# Nanobody mutants against Toluene-4-monooxygenase system protein D

Target, bacterial Toluene-4-monooxygenase system protein D: MTLHAKYSGQNDPNEALHNNNVGPVVRAGDVAHAVVEAAEIDNPDKEIIVDDKLAYVRVMAEDELILKRETLEECLGRPFRMQDLEVNLSSFAGQIEMDSDRVRFYFKHHI

Starting nanobody, numbered sequentially along its chain: QVQLQESGGGSVQPGGSLTLSCAASGYTGGISFSGWFRQAPGKENEGVAAINLRTGVITYADSVKGRFTISRDNAKDTVYLRMNSLKPEDTAIYYCASLAYDRDTGTKRMYWGQGTQVTVSS

Nothing here has been assayed: all structures and binding effects are model predictions.

## R109E

Once R109E is made, the predicted interaction with the target is undermined. The swap reverses a charge in CDR3. Neither the starting design nor the mutant has a reliable modelled placement, so no contact explains the drop. The starting design remains the current lead.

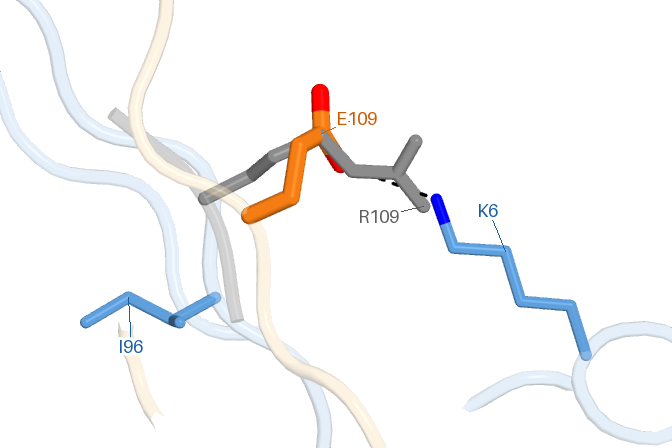
R109E near target Lys6 and Ile96, with the old side chain gray, the new one orange and target residues blue. These views use one predicted model apiece and draw its polar contacts as dashes; the text counts only contacts that most of the models share.

## K108Y

Due to K108Y, the modelled interaction is weakened. An aromatic ring replaces a flexible, positive CDR3 side chain, but the binding mode stays uncertain. Lys108 is kept.

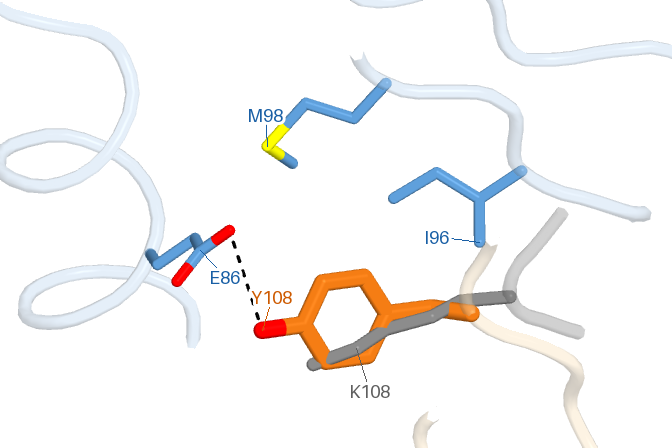
K108Y near target Glu86, Ile96 and Met98, with the old binder laid onto the new pose.

## S32G

S32G renders the binder less potent in the prediction. Glycine removes a CDR1 hydroxyl and frees the backbone, though without a trustworthy complex neither effect can be blamed. Ser32 stays.

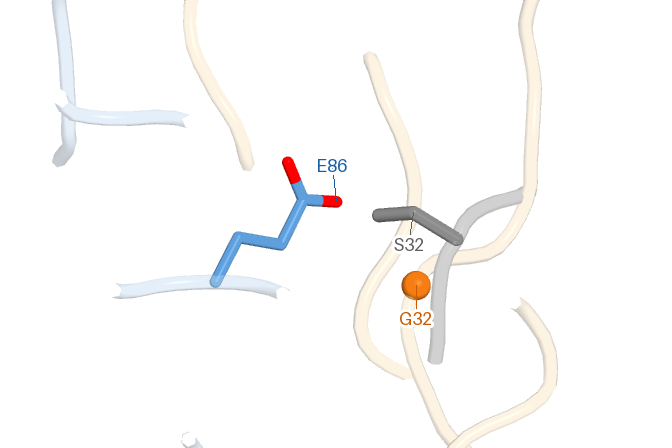
S32G near target Glu86.

## N52Y

Once N52Y is in place, predicted binding falls. A compact CDR2 amide that can donate and accept hydrogen bonds becomes a bulky ring. Its target partners cannot be assigned, and the swap is dropped.

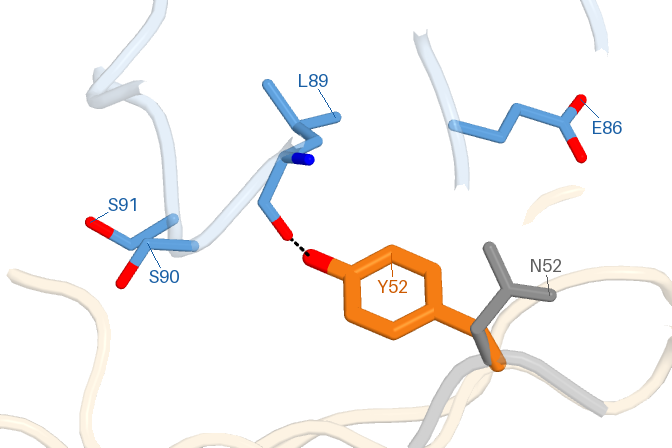
N52Y near target Glu86, Leu89, Ser90 and Ser91, with the old binder overlaid on the new pose.

## I58Y and L99F

Due to I58Y and L99F together, the computed interaction is undermined. Aliphatic side chains in CDR2 and CDR3 turn aromatic, and the placement remains unresolved. Their effects cannot be separated, and neither is kept.

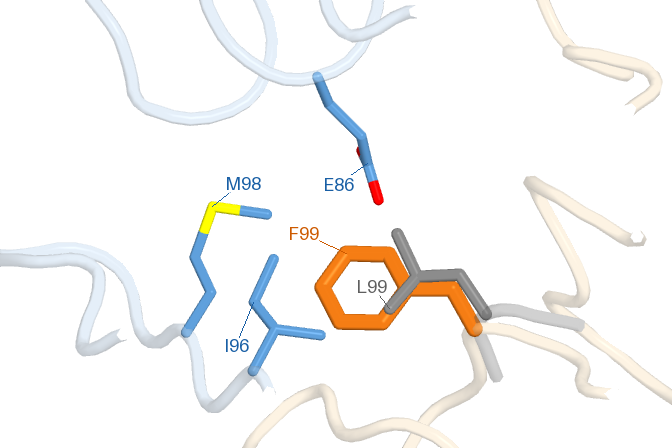
L99F near target Glu86, Ile96 and Met98.

## V57T and T59S

V57T and T59S render the binder a weaker predicted partner. These CDR2 swaps each give up a methyl group, with position 57 gaining a hydroxyl. There are no dependable contacts to interpret, and both are discarded.

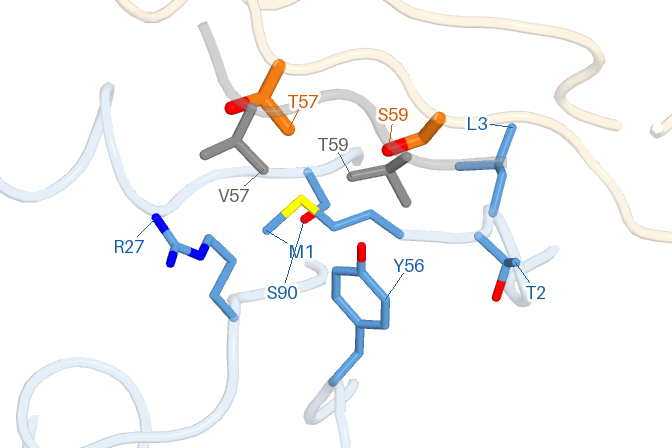
V57T and T59S near target Met1, Thr2, Leu3, Arg27, Tyr56 and Ser90.

## R54F

Once R54F is made, the expected interaction weakens. CDR2 trades a positive charge for a hydrophobic ring, but the model settles on no binding mode that would explain the loss. Arg54 stays.

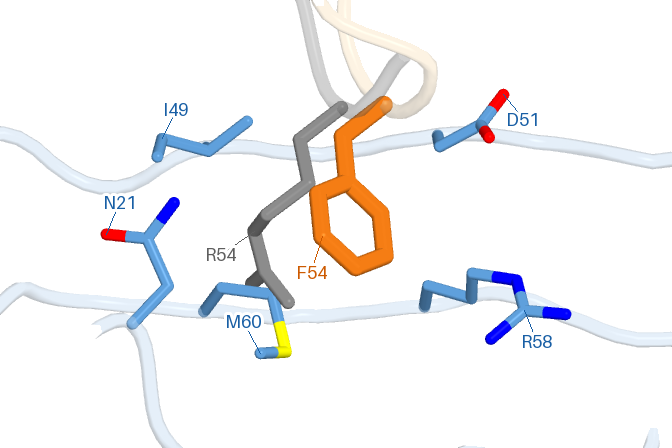
R54F near target Asn21, Asp51, Arg58 and Met60, with the old binder laid onto the new pose.

## L99W

Due to L99W, predicted binding declines. This is another aromatic at CDR3 position 99, now larger and tested alone. Excess bulk is a possible cause, though the docking is too uncertain to tell. Leu99 is retained.

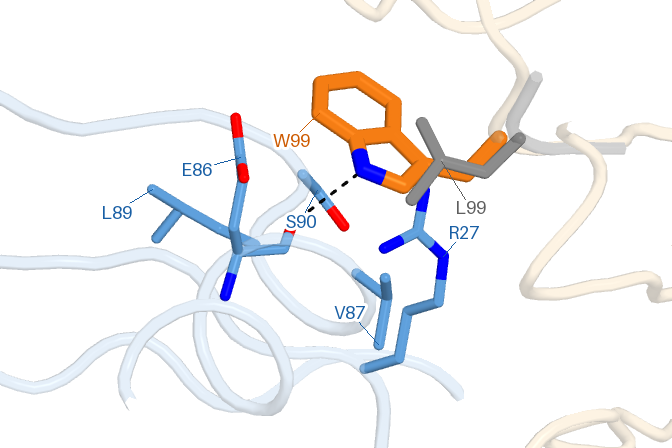
L99W near target Arg27, Glu86, Val87, Leu89 and Ser90, with the old binder overlaid on the new pose.

## R109N

R109N renders the binder less potent in the model. Neutralizing this CDR3 charge hurts, as reversing it does, which suggests a preference for arginine without identifying a partner. The swap is dropped.

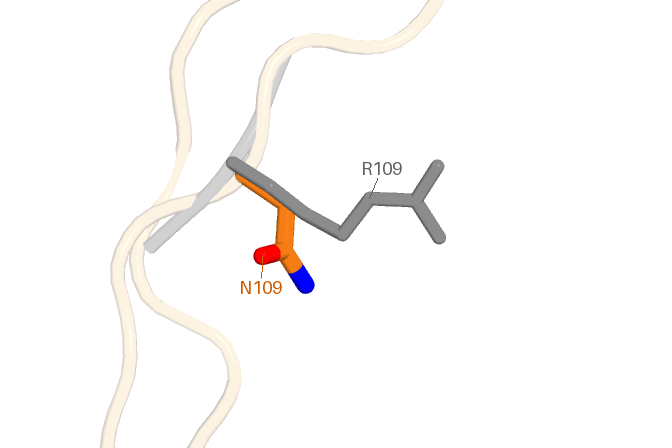
R109N with the old binder laid onto the new pose and no target residue close enough to draw.

## S32L

Once S32L is made, the predicted interaction is undermined. Leucine and glycine both remove this CDR1 hydroxyl, so it may matter, but the complex is again unresolved. The starting design is still the current lead.

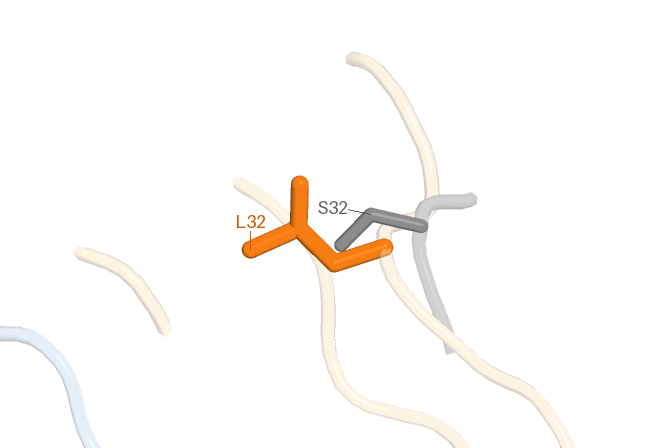
S32L with the old binder overlaid on the new pose and no target residue within drawing range.

## T107I and K108L

Due to T107I and K108L, the predicted interaction is reinforced. Where the starting design has no defined interface, this CDR3 mutant takes up a credible position. Binder Ile107 grazes target Met98 and Asp99. Binder Leu108 rests against target Glu86 and Met98, and its backbone hydrogen-bonds to that of Met98, a strand residue.

Leucine plausibly suits the nonpolar methionine and helps seat the loop for backbone pairing. Simply losing the lysine seems insufficient, given K108Y, but no mutant isolates either new residue. Both swaps carry forward in the current lead.

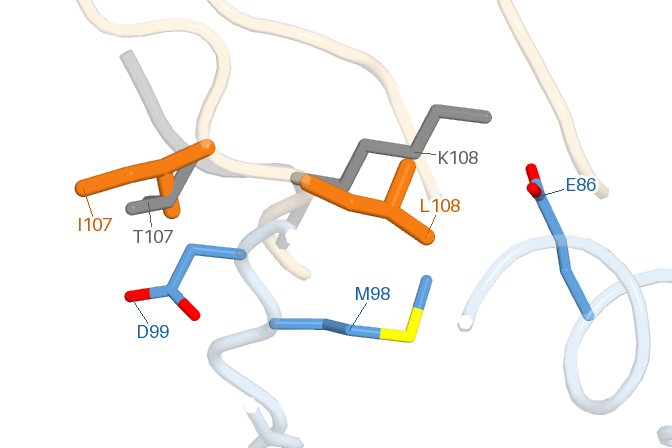
T107I and K108L near target Glu86, Met98 and Asp99.

## R54Y and G106R

R54Y and G106R render the binder far less potent in the prediction. In the current lead, CDR2 Arg54 lies against target helix residues Glu86 and Val87 and forms a salt bridge with Glu86, while CDR3 Gly106 just brushes target Met98. The mutant no longer has a reliable placement.

Tyrosine cannot supply that charge pairing, and R54F also fares poorly. However, an arginine replacing glycine could crowd or reshape CDR3, so either swap may be responsible. Neither is kept.

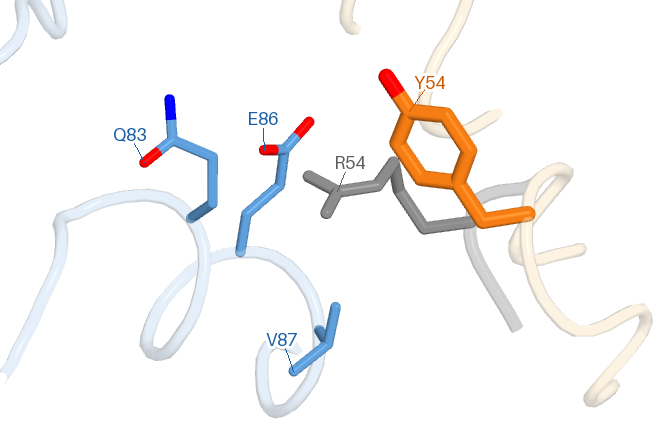
R54Y near target Gln83, Glu86 and Val87, with the mutant laid onto the earlier design's pose.

## A50S

Once A50S is made, the modelled interaction is strengthened. CDR2 Ala50 makes only slight contact with target Ser90, whereas Ser50 hydrogen-bonds to that residue's backbone. The hydroxyl probably satisfies a polar group on the target strand while adding little bulk. Elsewhere, binder framework Glu44 gains a hydrogen bond to target Asn19, which may also contribute. This mutant becomes the current lead.

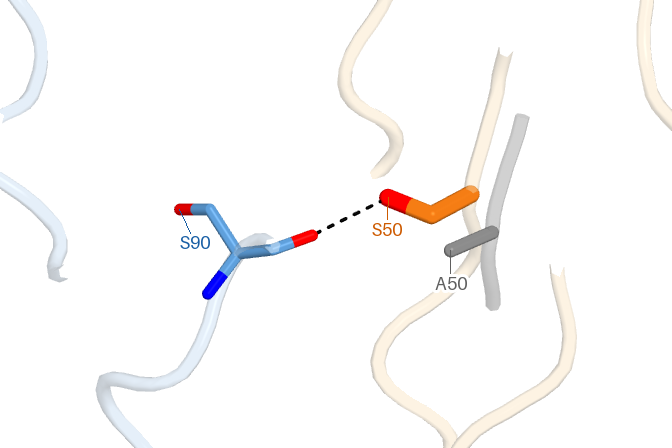
A50S near target Ser90.

## T59L

Due to T59L, the predicted interaction is severely undermined. CDR2 Thr59 only skims target Tyr56 and Ser90, yet with leucine the whole binding mode becomes uncertain. Such light contacts do not explain so large a loss. Leucine may be too big here, but the earlier pair containing the smaller T59S is also unfavorable, so size is only a guess. Thr59 stays.

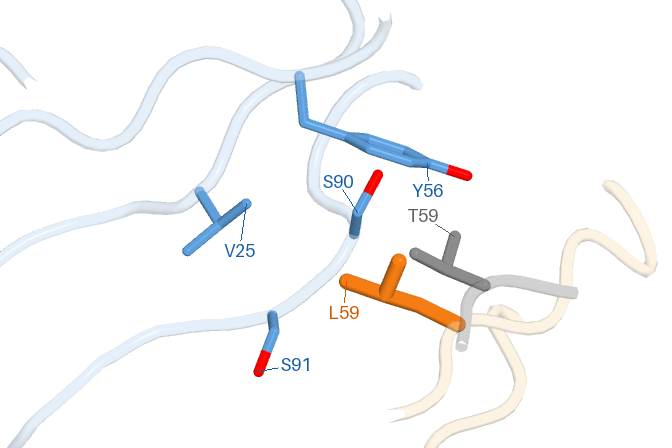
T59L near target Val25, Tyr56, Ser90 and Ser91.

## M110N

M110N renders the binder far more potent in the prediction. CDR3 Met110 leans on target Phe92. Asn110 keeps that contact, extends it to target Gln95 and Ile96, and hydrogen-bonds to the backbone of Gly94 and Ile96. A short amide appears well matched to this junction of loop and strand, whose backbone groups methionine is poorly equipped to satisfy.

Other contacts appear too. Binder Phe33 meets target Ser90, binder Trp112 settles against target Phe92, and binder Glu44 forms a salt bridge with target Arg58. The gain may therefore reflect better seating of the whole nanobody. The swap joins the current lead.

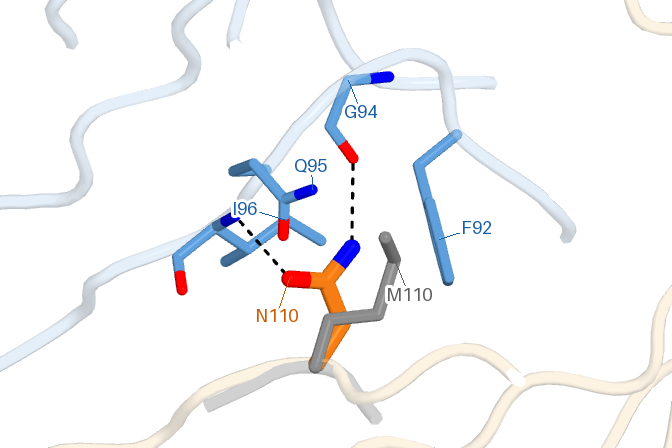
M110N near target Phe92, Gly94, Gln95 and Ile96.

## F33Y

Once F33Y is made, the predicted interaction stays about the same as in the current lead. CDR1 Phe33 covers target Ser90, Ser91 and Phe92. Tyr33 still lies on Ser90 and Phe92 and adds a hydrogen bond to the Ser90 backbone, but loses the Ser91 contact. The gain and loss may cancel. Phe33 is retained.

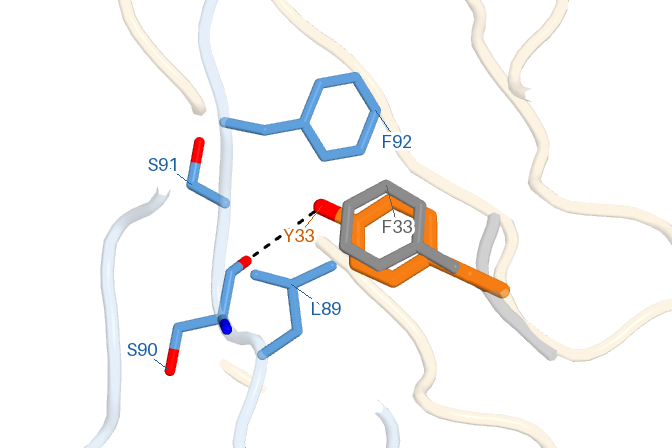
F33Y near target Leu89, Ser90, Ser91 and Phe92.

## Best design

The best design carries A50S, T107I, K108L and M110N. Its predicted binding is far better than that of the start, and its interface is modelled with confidence.

Sequence: QVQLQESGGGSVQPGGSLTLSCAASGYTGGISFSGWFRQAPGKENEGVASINLRTGVITYADSVKGRFTISRDNAKDTVYLRMNSLKPEDTAIYYCASLAYDRDTGILRNYWGQGTQVTVSS

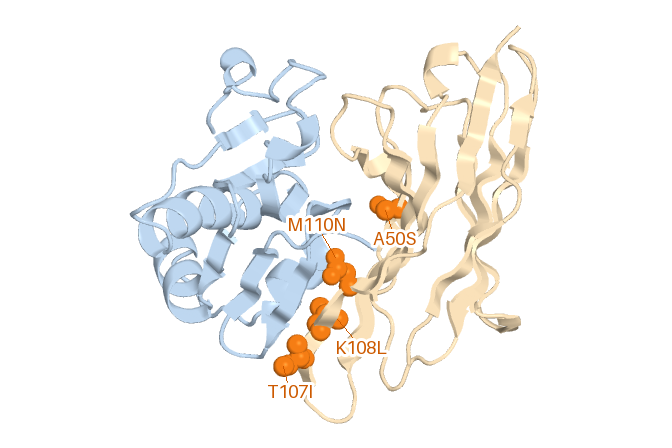
The whole final complex, with the target pale blue, the binder pale orange and side chains that differ from the start as orange spheres.

## What this target wants

The predictions favor a binder that hydrogen-bonds to target backbone and covers the neighboring nonpolar side chains. Compact polar residues do the first job: binder Ser50 reaches target Ser90, Asn52 reaches Glu86, Val87 and Leu89, and Asn110 reaches Gly94 and Ile96. Binder Leu108 adds backbone pairing with Met98.

For nonpolar cover, binder Phe33, Phe37 and Trp112 gather on target Phe92, with tyrosine about equally acceptable at 33. Aliphatic binder residues follow the adjacent strand, with Leu99 on Ile96, Ile107 on Glu97 and Leu108 on Met98. Binder Thr55 and Thr59 rest on target Val87 and Ser90, respectively.

Target Glu86 draws a positive charge from binder Arg54 and hydrogen bonds from Ser32 and Tyr101. The binder's acidic Glu44 complements target Arg58 and Asn19. Several of these roles, including the framework contacts, come from the modelled structure alone.

The predictions argue most strongly against leucine at binder position 59 and the R54Y and G106R pair. They also disfavor aromatics at 52, 54, 99 and 108 and the tested replacements of Ser32 and Arg109, though those comparisons lack a reliable binding mode and give less certain guidance.